The target is a BlaI/MecI/CopY family transcriptional regulator from Dubosiella.

Target sequence: MKILTGREFEVMKVIWDANKSLSAGEIQNKLPDLSIYSVQQVLRKLLKDGFVYIEKSKIQVKALTRFFAPVIKESDYVHSFISPQSSFEIASWLIQETQDKEAIQRIEKLIREKKKEWESLDE

Starting nanobody, numbered sequentially along the chain: QVQLVESGGGSVQAGGSLRLSCAASGSTFSISTYGWFRQAPGKEREGVAALLIEPGLTYYANSVKGRFTVSLDNAKNTVYLQMNSLKPEDTALYYCAASRFTFVDSLTVSNYAYWGQGTQVTVSA

The predicted pose of the binder on its target:
């Protein structure tokens, strides 16, 4: 998987943190050190490289406005570059540091399902 | 662990249609991406089509765009490849593949951990 440049990662991070698709203007509002033209240029490259897609388009004030959403999940991007040992360390730190009880319950369910899968293989 | 079983292959004349099916079983809840790949004798395995379950995006090799359609019946854990306007060049062993991850390059063989045994498609001139 291609490694994002610093500016590409900053734009992707805004998109990954959003709960909805975003326009270039909305992204730029979160990245005041970049011009709207720089954001648009980065988005064009991310679109070409397959990191984002145009979820919807609207005509607003006589101009086409495109709204971008991520193709890949942030976790899948990160997972593609880190070792199994680092993945275990990150998961351990998450479990030890989180105050999100629902997250712990979801992790516990995954552990139970994995143990069930191993029992099927051992028999 | 995920098992994939392809079916629906066969022989057709050029211009004909076939629909391939891929039944997924096992730990299918973890699958994020399905792919269809093909390999003609003496050639490398190549990506044909892929489907990212969320957000429902599909990808196609240029050679099959407009002729092939990938779809998913999530209730049956079955992926389909509808192949229309078949050409002799489409003759190959077709494989279903699955991954737990999403990719920017979903037609790349090395991205997929789970594979079926393949189903043969033969298109006569």
């Amino acid at each position: 998987m291609k490694i994002l440049t610093g500016r590409e990662f900053e734009v992707m991070k805004v998109i990954w943190d959003a709960n909805k698709s975003l326009s270039a203007g909305e992204i730029q509002n979160k990245l005041p050190d970049l011009s709207i033209y720089s954001v648009q240029q980065v988005l064009r490259k991310l679109l070409k490289d397959g990191f984002v897609y145009i979820e919807k388009s609207k005509i607003q004030v006589k101009a086409l406005t495109r709204f971008f959403a991520p193709v890949i999940k942030e976790s899948d991007y990160v997972h593609s570059f880190i070792s199994p040992q680092s993945s275990f360390e990150i998961a351990s730190w998450l479990i030890q540091e989180t105050q999100d009880k629902e997250a712990i319950q979801r992790i516990e369910k995954l552990i139970r399902e994995k143990k069930k899968e191993w029992e099927s293989l051992d028999e | 662990q995920v098992q994939l079983v392809e079916s629906g292959g066969g022989s057709v004349q050029a211009g004909g249609s076939l629909r391939l099916s891929c039944a997924a079983s096992g730990s299918t809840f973890s699958i994020s991406t399905y792919g269809w790949f093909r390999q003609a004798p003496g050639k490398e395995r190549e990506g044909v089509a892929a489907l990212l379950i969320e957000p429902g995006l599909t990808y196609y090799a240029n050679s099959v765009k407009g002729r092939f359609t990938v779809s998913l019946d999530n209730a049956k854990n079955t992926v389909y490849l509808q192949m229309n306007s078949l050409k002799p060049e489409d003759t190959a062993l077709y494989y279903c593949a699955a991954s737990r991850f999403t990719f920017v390059d979903s037609l790349t063989v090395s991205n997929y951990a789970y594979w079926g045994q393949g189903t043969q498609v033969t298109v006569s001139a």

Every structure and effect on binding here comes from computation rather than experiment.

In round 1, the binder with S27F and F29R should bind about as avidly as the starting design, which remains the baseline. In CDR1, Ser27 hydrogen bonds to target Glu117, whereas Phe27 rests against it. Phe29 lies against target Glu113, while Arg29 finds no lasting partner. Either these contacts matter little or the changes offset each other.

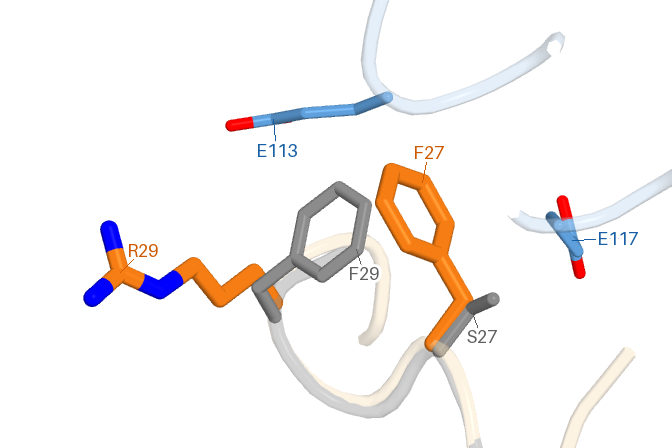
S27F and F29R near target Glu113 and Glu117, with old side chains gray, new ones orange and target residues blue. These views use one predicted model apiece and draw its polar contacts as dashes; the text goes by what most predictions agree on, which may be fewer bonds.

Round 2 tries F29N and L57V: predicted binding deteriorates sharply versus the baseline. The variant cannot be placed reliably on the target. Besides replacing the ring at 29, it shortens CDR2's Leu57, which sits against target Tyr53 and Val71. Valine may not reach that strand surface.

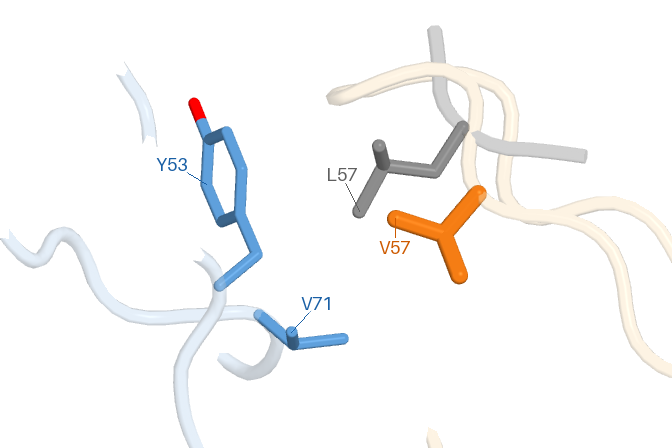
L57V with target Tyr53 and Val71.

Predicted affinity after L52V and P55F, round 3, stands far below the baseline's. In CDR2, Leu52 only grazes target Val71, while Pro55 leans on target Tyr53. The variant's position is uncertain, but a large ring at 55 could crowd that tyrosine.

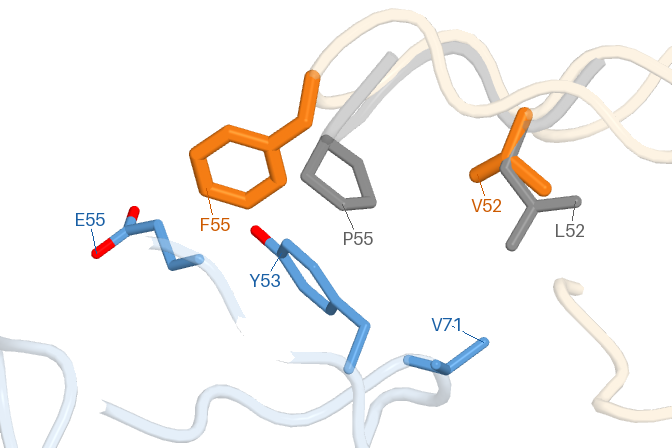
P55F and L52V overlaid on the earlier pose, with target Tyr53, Glu55 and Val71.

Here's the takeaway for round 4's L57F and F101M: modelled binding deteriorates. Leu57's fit against target Tyr53 and Val71 is altered, and CDR3 gives up a ring lying against target Asp76 and His79. With no dependable model of the complex, either substitution could be responsible.

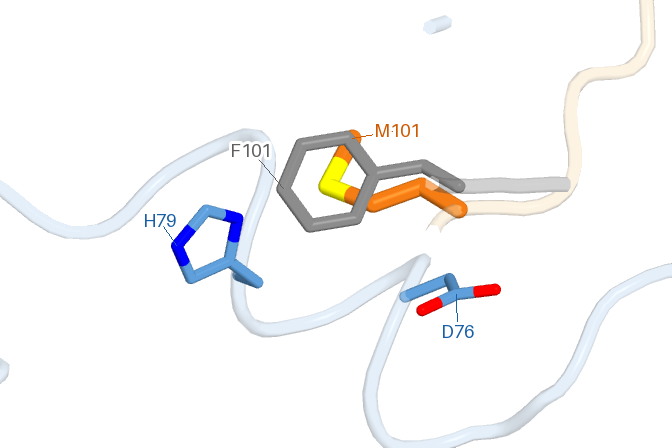
F101M with target Asp76 and His79.

Once S32G and L57S are introduced in round 5, the nanobody is expected to become a much weaker binder. CDR1's Ser32 only brushes target Lys73, so I suspect the loss of Leu57, since serine offers little nonpolar surface to target Tyr53 and Val71. No clear binding arrangement emerges to check that.

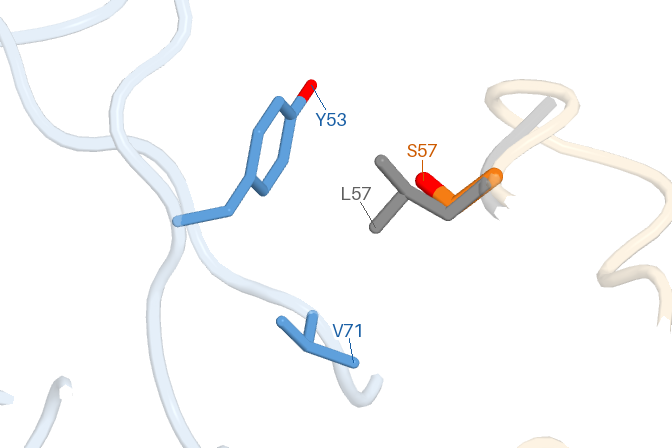
L57S overlaid on the earlier pose, with target Tyr53 and Val71.

In round 6, the binder with T102D and V104R should bind far less avidly than the baseline. In CDR3, Thr102 touches target Ile72 and hydrogen bonds to Asp76 and the Lys73 backbone. Val104 nestles against target Gly50, Phe51 and Ile72. The variant's placement is unresolved, but an acid beside Asp76 and a charge in that hydrophobic patch both look costly.

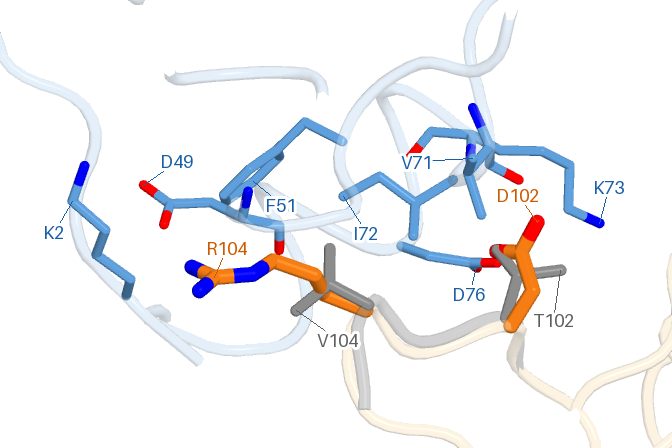
T102D and V104R overlaid on the earlier pose, with target residues including Phe51, Ile72, Lys73 and Asp76.

Round 7 brings S27Y and V104F: computed binding falls steeply, and the complex no longer models convincingly. Position 27 accepted a ring in round 1, which points toward Phe104 being too bulky for the space by target Gly50, Phe51 and Ile72.

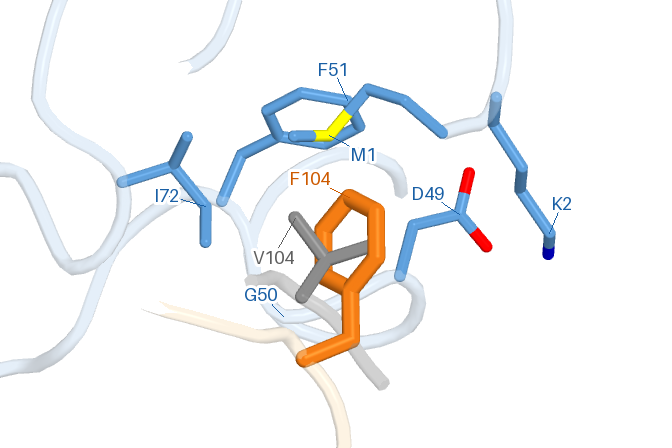
V104F with target residues including Gly50, Phe51 and Ile72.

Predicted affinity after P55V and V104I, round 8, stands above the baseline's. Val55 keeps proline's contact with target Tyr53. Ile104 retains target Gly50, Phe51 and Ile72 and also reaches Met1, so its extra carbon plausibly fills the patch better, though Val55 may contribute. Both substitutions enter the baseline.

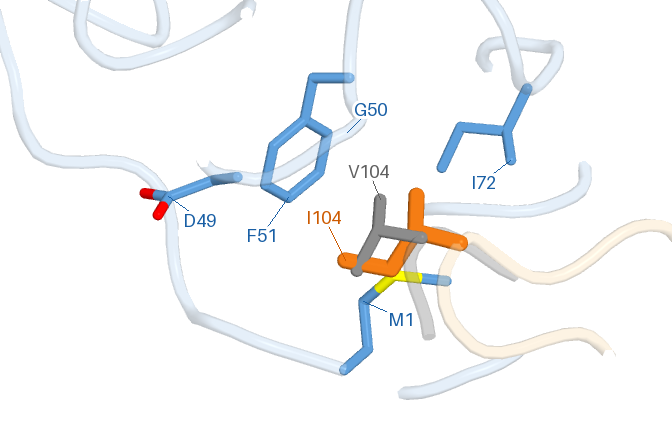
V104I with target Met1, Asp49, Gly50, Phe51 and Ile72.

For L52F and R100P in round 9, the takeaway is that modelled binding deteriorates. Phe52 makes fuller contact with target Val71 than leucine does. However, CDR3's Arg100 forms a salt bridge with target Glu117 in this baseline, and Pro100 has no stable contact. Losing the bridge or constraining the loop may outweigh any gain.

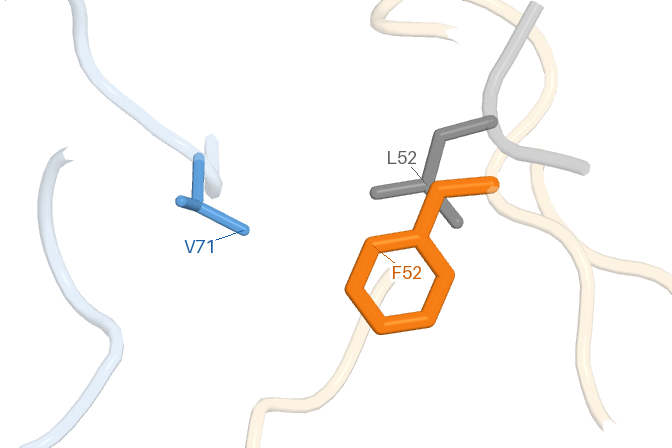
L52F with target Val71.

With F29Y and T102V introduced in round 10, the nanobody is predicted to become a much weaker binder, with no trustworthy placement. Phe29, now against target Leu110, gains a hydroxyl, while Thr102 loses one. Valine could in principle preserve the Ile72 contact and backbone hydrogen bond to Asp76 on the target, so the contacts don't explain a drop this large.

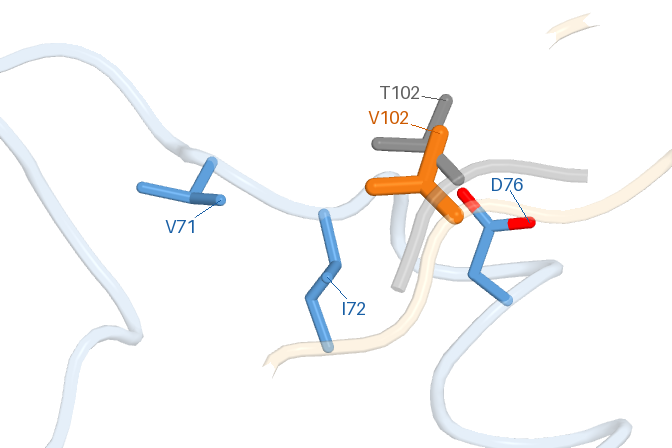
T102V with target Val71, Ile72 and Asp76.

In round 11, the binder with F29H and F103P should bind far less avidly than the baseline, and how it would sit is unclear. Histidine is a more polar neighbor for target Leu110. Phe103 only skims target Ile72, but proline there could distort CDR3 between the contacts made by 102 and 104.

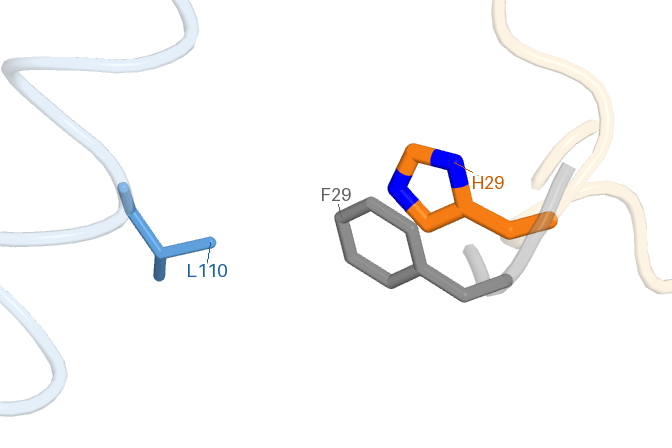
F29H with target Leu110.

Round 12 tries F101L and T102R: predicted binding improves over the baseline. Leu101 keeps phenylalanine's contact with target His79. Arg102 preserves the backbone hydrogen bond to target Asp76, lies along Ile72, Lys73 and Asp76, and adds a hydrogen bond to the Val71 backbone. That reach probably outweighs the like charge of nearby Lys73. Both substitutions are carried forward.

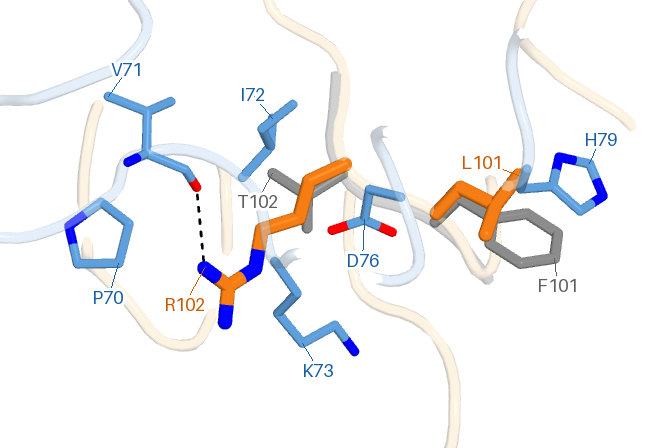
T102R and F101L with target Pro70 through Lys73, Asp76 and His79.

Expected affinity after V55W and R102K, round 13, stands far below the baseline's, and the binding geometry becomes doubtful. Tryptophan may crowd target Tyr53, as suspected for phenylalanine. Lysine keeps the charge but lacks arginine's guanidinium group, so it may miss the target's Val71 backbone.

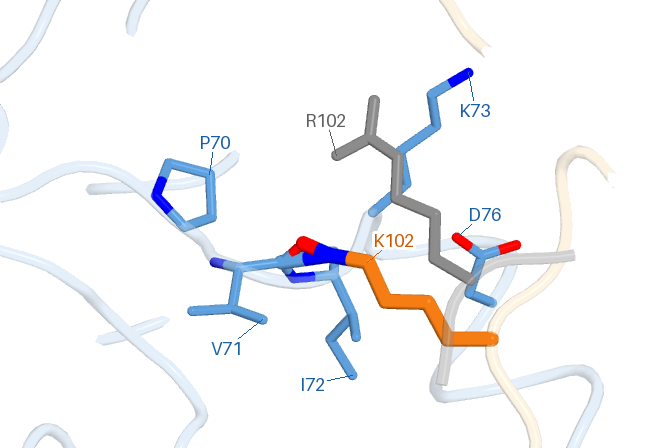
R102K with target Pro70 through Lys73 and Asp76.

The takeaway for round 14's R100L and R102G is that computed binding deteriorates. Arg100 by now only grazes target Glu117, and Leu100 has no consistent partner. Gly102 keeps just the backbone hydrogen bond to target Asp76, so the missing Arg102 side chain is the likelier cause.

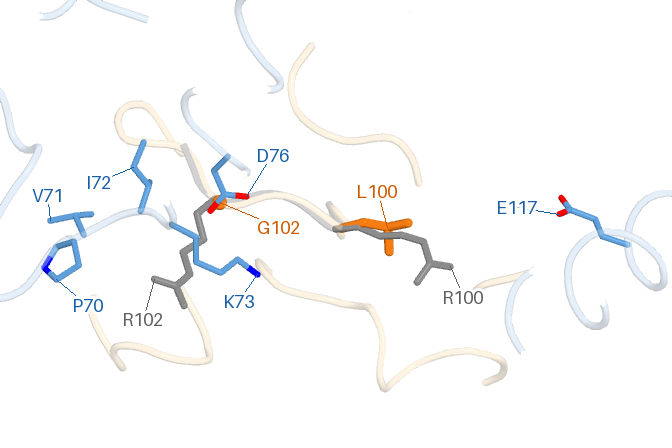
R102G and R100L with target Pro70 through Lys73, Asp76 and Glu117.

Once R100Y and L101F are introduced in round 15, the binder is predicted to be neither clearly tighter nor weaker, and the baseline stays. Tyr100 loses the faint contact with target Glu117, while Phe101 touches target Asp76 as well as His79. Leucine and phenylalanine both seem acceptable at 101, hinting that Arg102 drove round 12's gain.

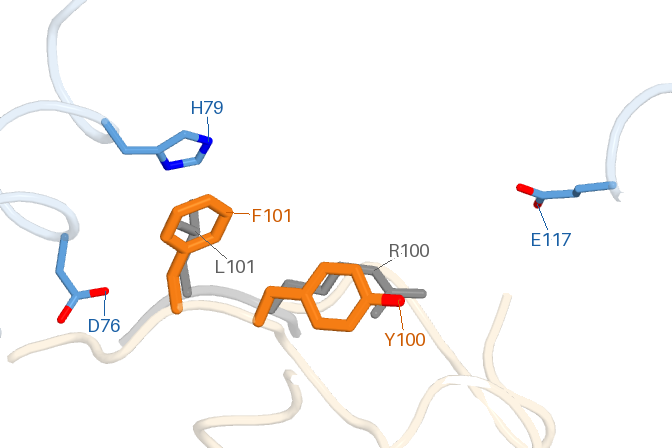
L101F and R100Y with target Asp76, His79 and Glu117.

In round 16, the binder with S27T and L101P should bind less avidly than the baseline. Position 27 trades a glancing contact with target Glu117 for one with Glu113. Pro101 only brushes target Asp76 and His79, so losing leucine's firm contact with the histidine probably matters more.

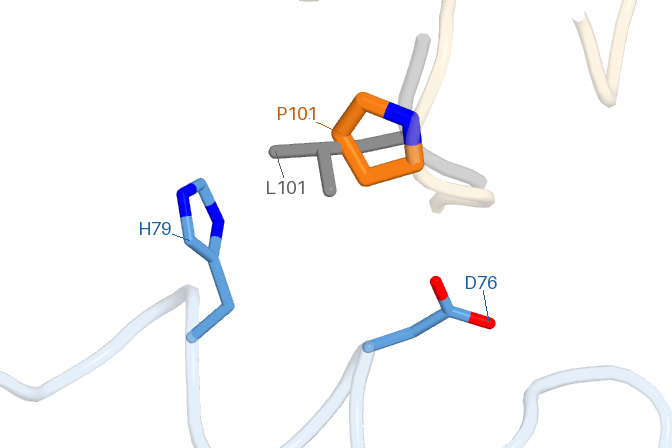
L101P with target Asp76 and His79.

Round 17 introduces S32D and S106T: predicted binding improves over the baseline. Where Ser32 hardly reaches target Lys73, Asp32 forms a salt bridge with it. CDR3 position 106 has no persistent target contact as serine or threonine, making the new charge pair the likelier explanation. Both are kept.

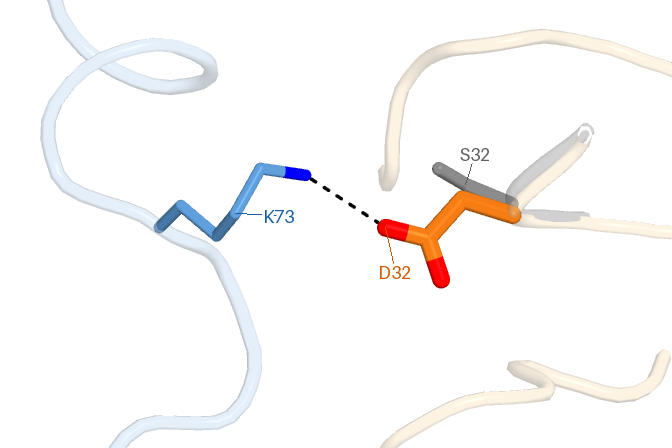
S32D with target Lys73.

The best design carries S32D, P55V, F101L, T102R, V104I and S106T. It has a confidently modelled interface and is predicted to bind far better than the start.

Final sequence: QVQLVESGGGSVQAGGSLRLSCAASGSTFSIDTYGWFRQAPGKEREGVAALLIEVGLTYYANSVKGRFTVSLDNAKNTVYLQMNSLKPEDTALYYCAASRLRFIDTLTVSNYAYWGQGTQVTVSA

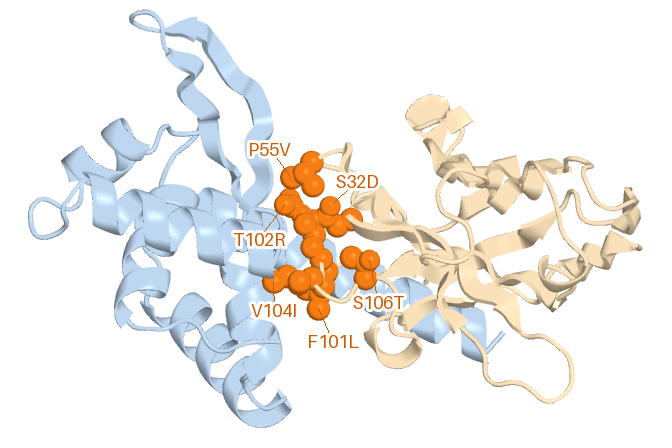
The whole final complex, with the target pale blue, the binder pale orange and side chains that differ from the start as orange spheres.

So what does this target want? With the caveat that substitutions came in pairs, the predictions favor an interface centered on CDR3: isoleucine at 104 against target Met1, Gly50, Phe51 and Ile72, arginine at 102 along target Val71 through Lys73 and Asp76, and leucine or phenylalanine at 101 against target His79. In CDR2 they favor a compact nonpolar residue at 55 against target Tyr53, and leucine at 57 against Tyr53 and Val71. CDR1 is best served by aspartate at 32 for target Lys73, and probably phenylalanine at 29 against target Leu110 and Glu113. The binder's Gln1 also holds target Glu117, though it is never varied.

Positions 27 and 100 look more forgiving. The predictions argue against large rings at 55, a ring or positive charge at 104, replacing Leu57 or Arg102, and proline at 100, 101 or 103.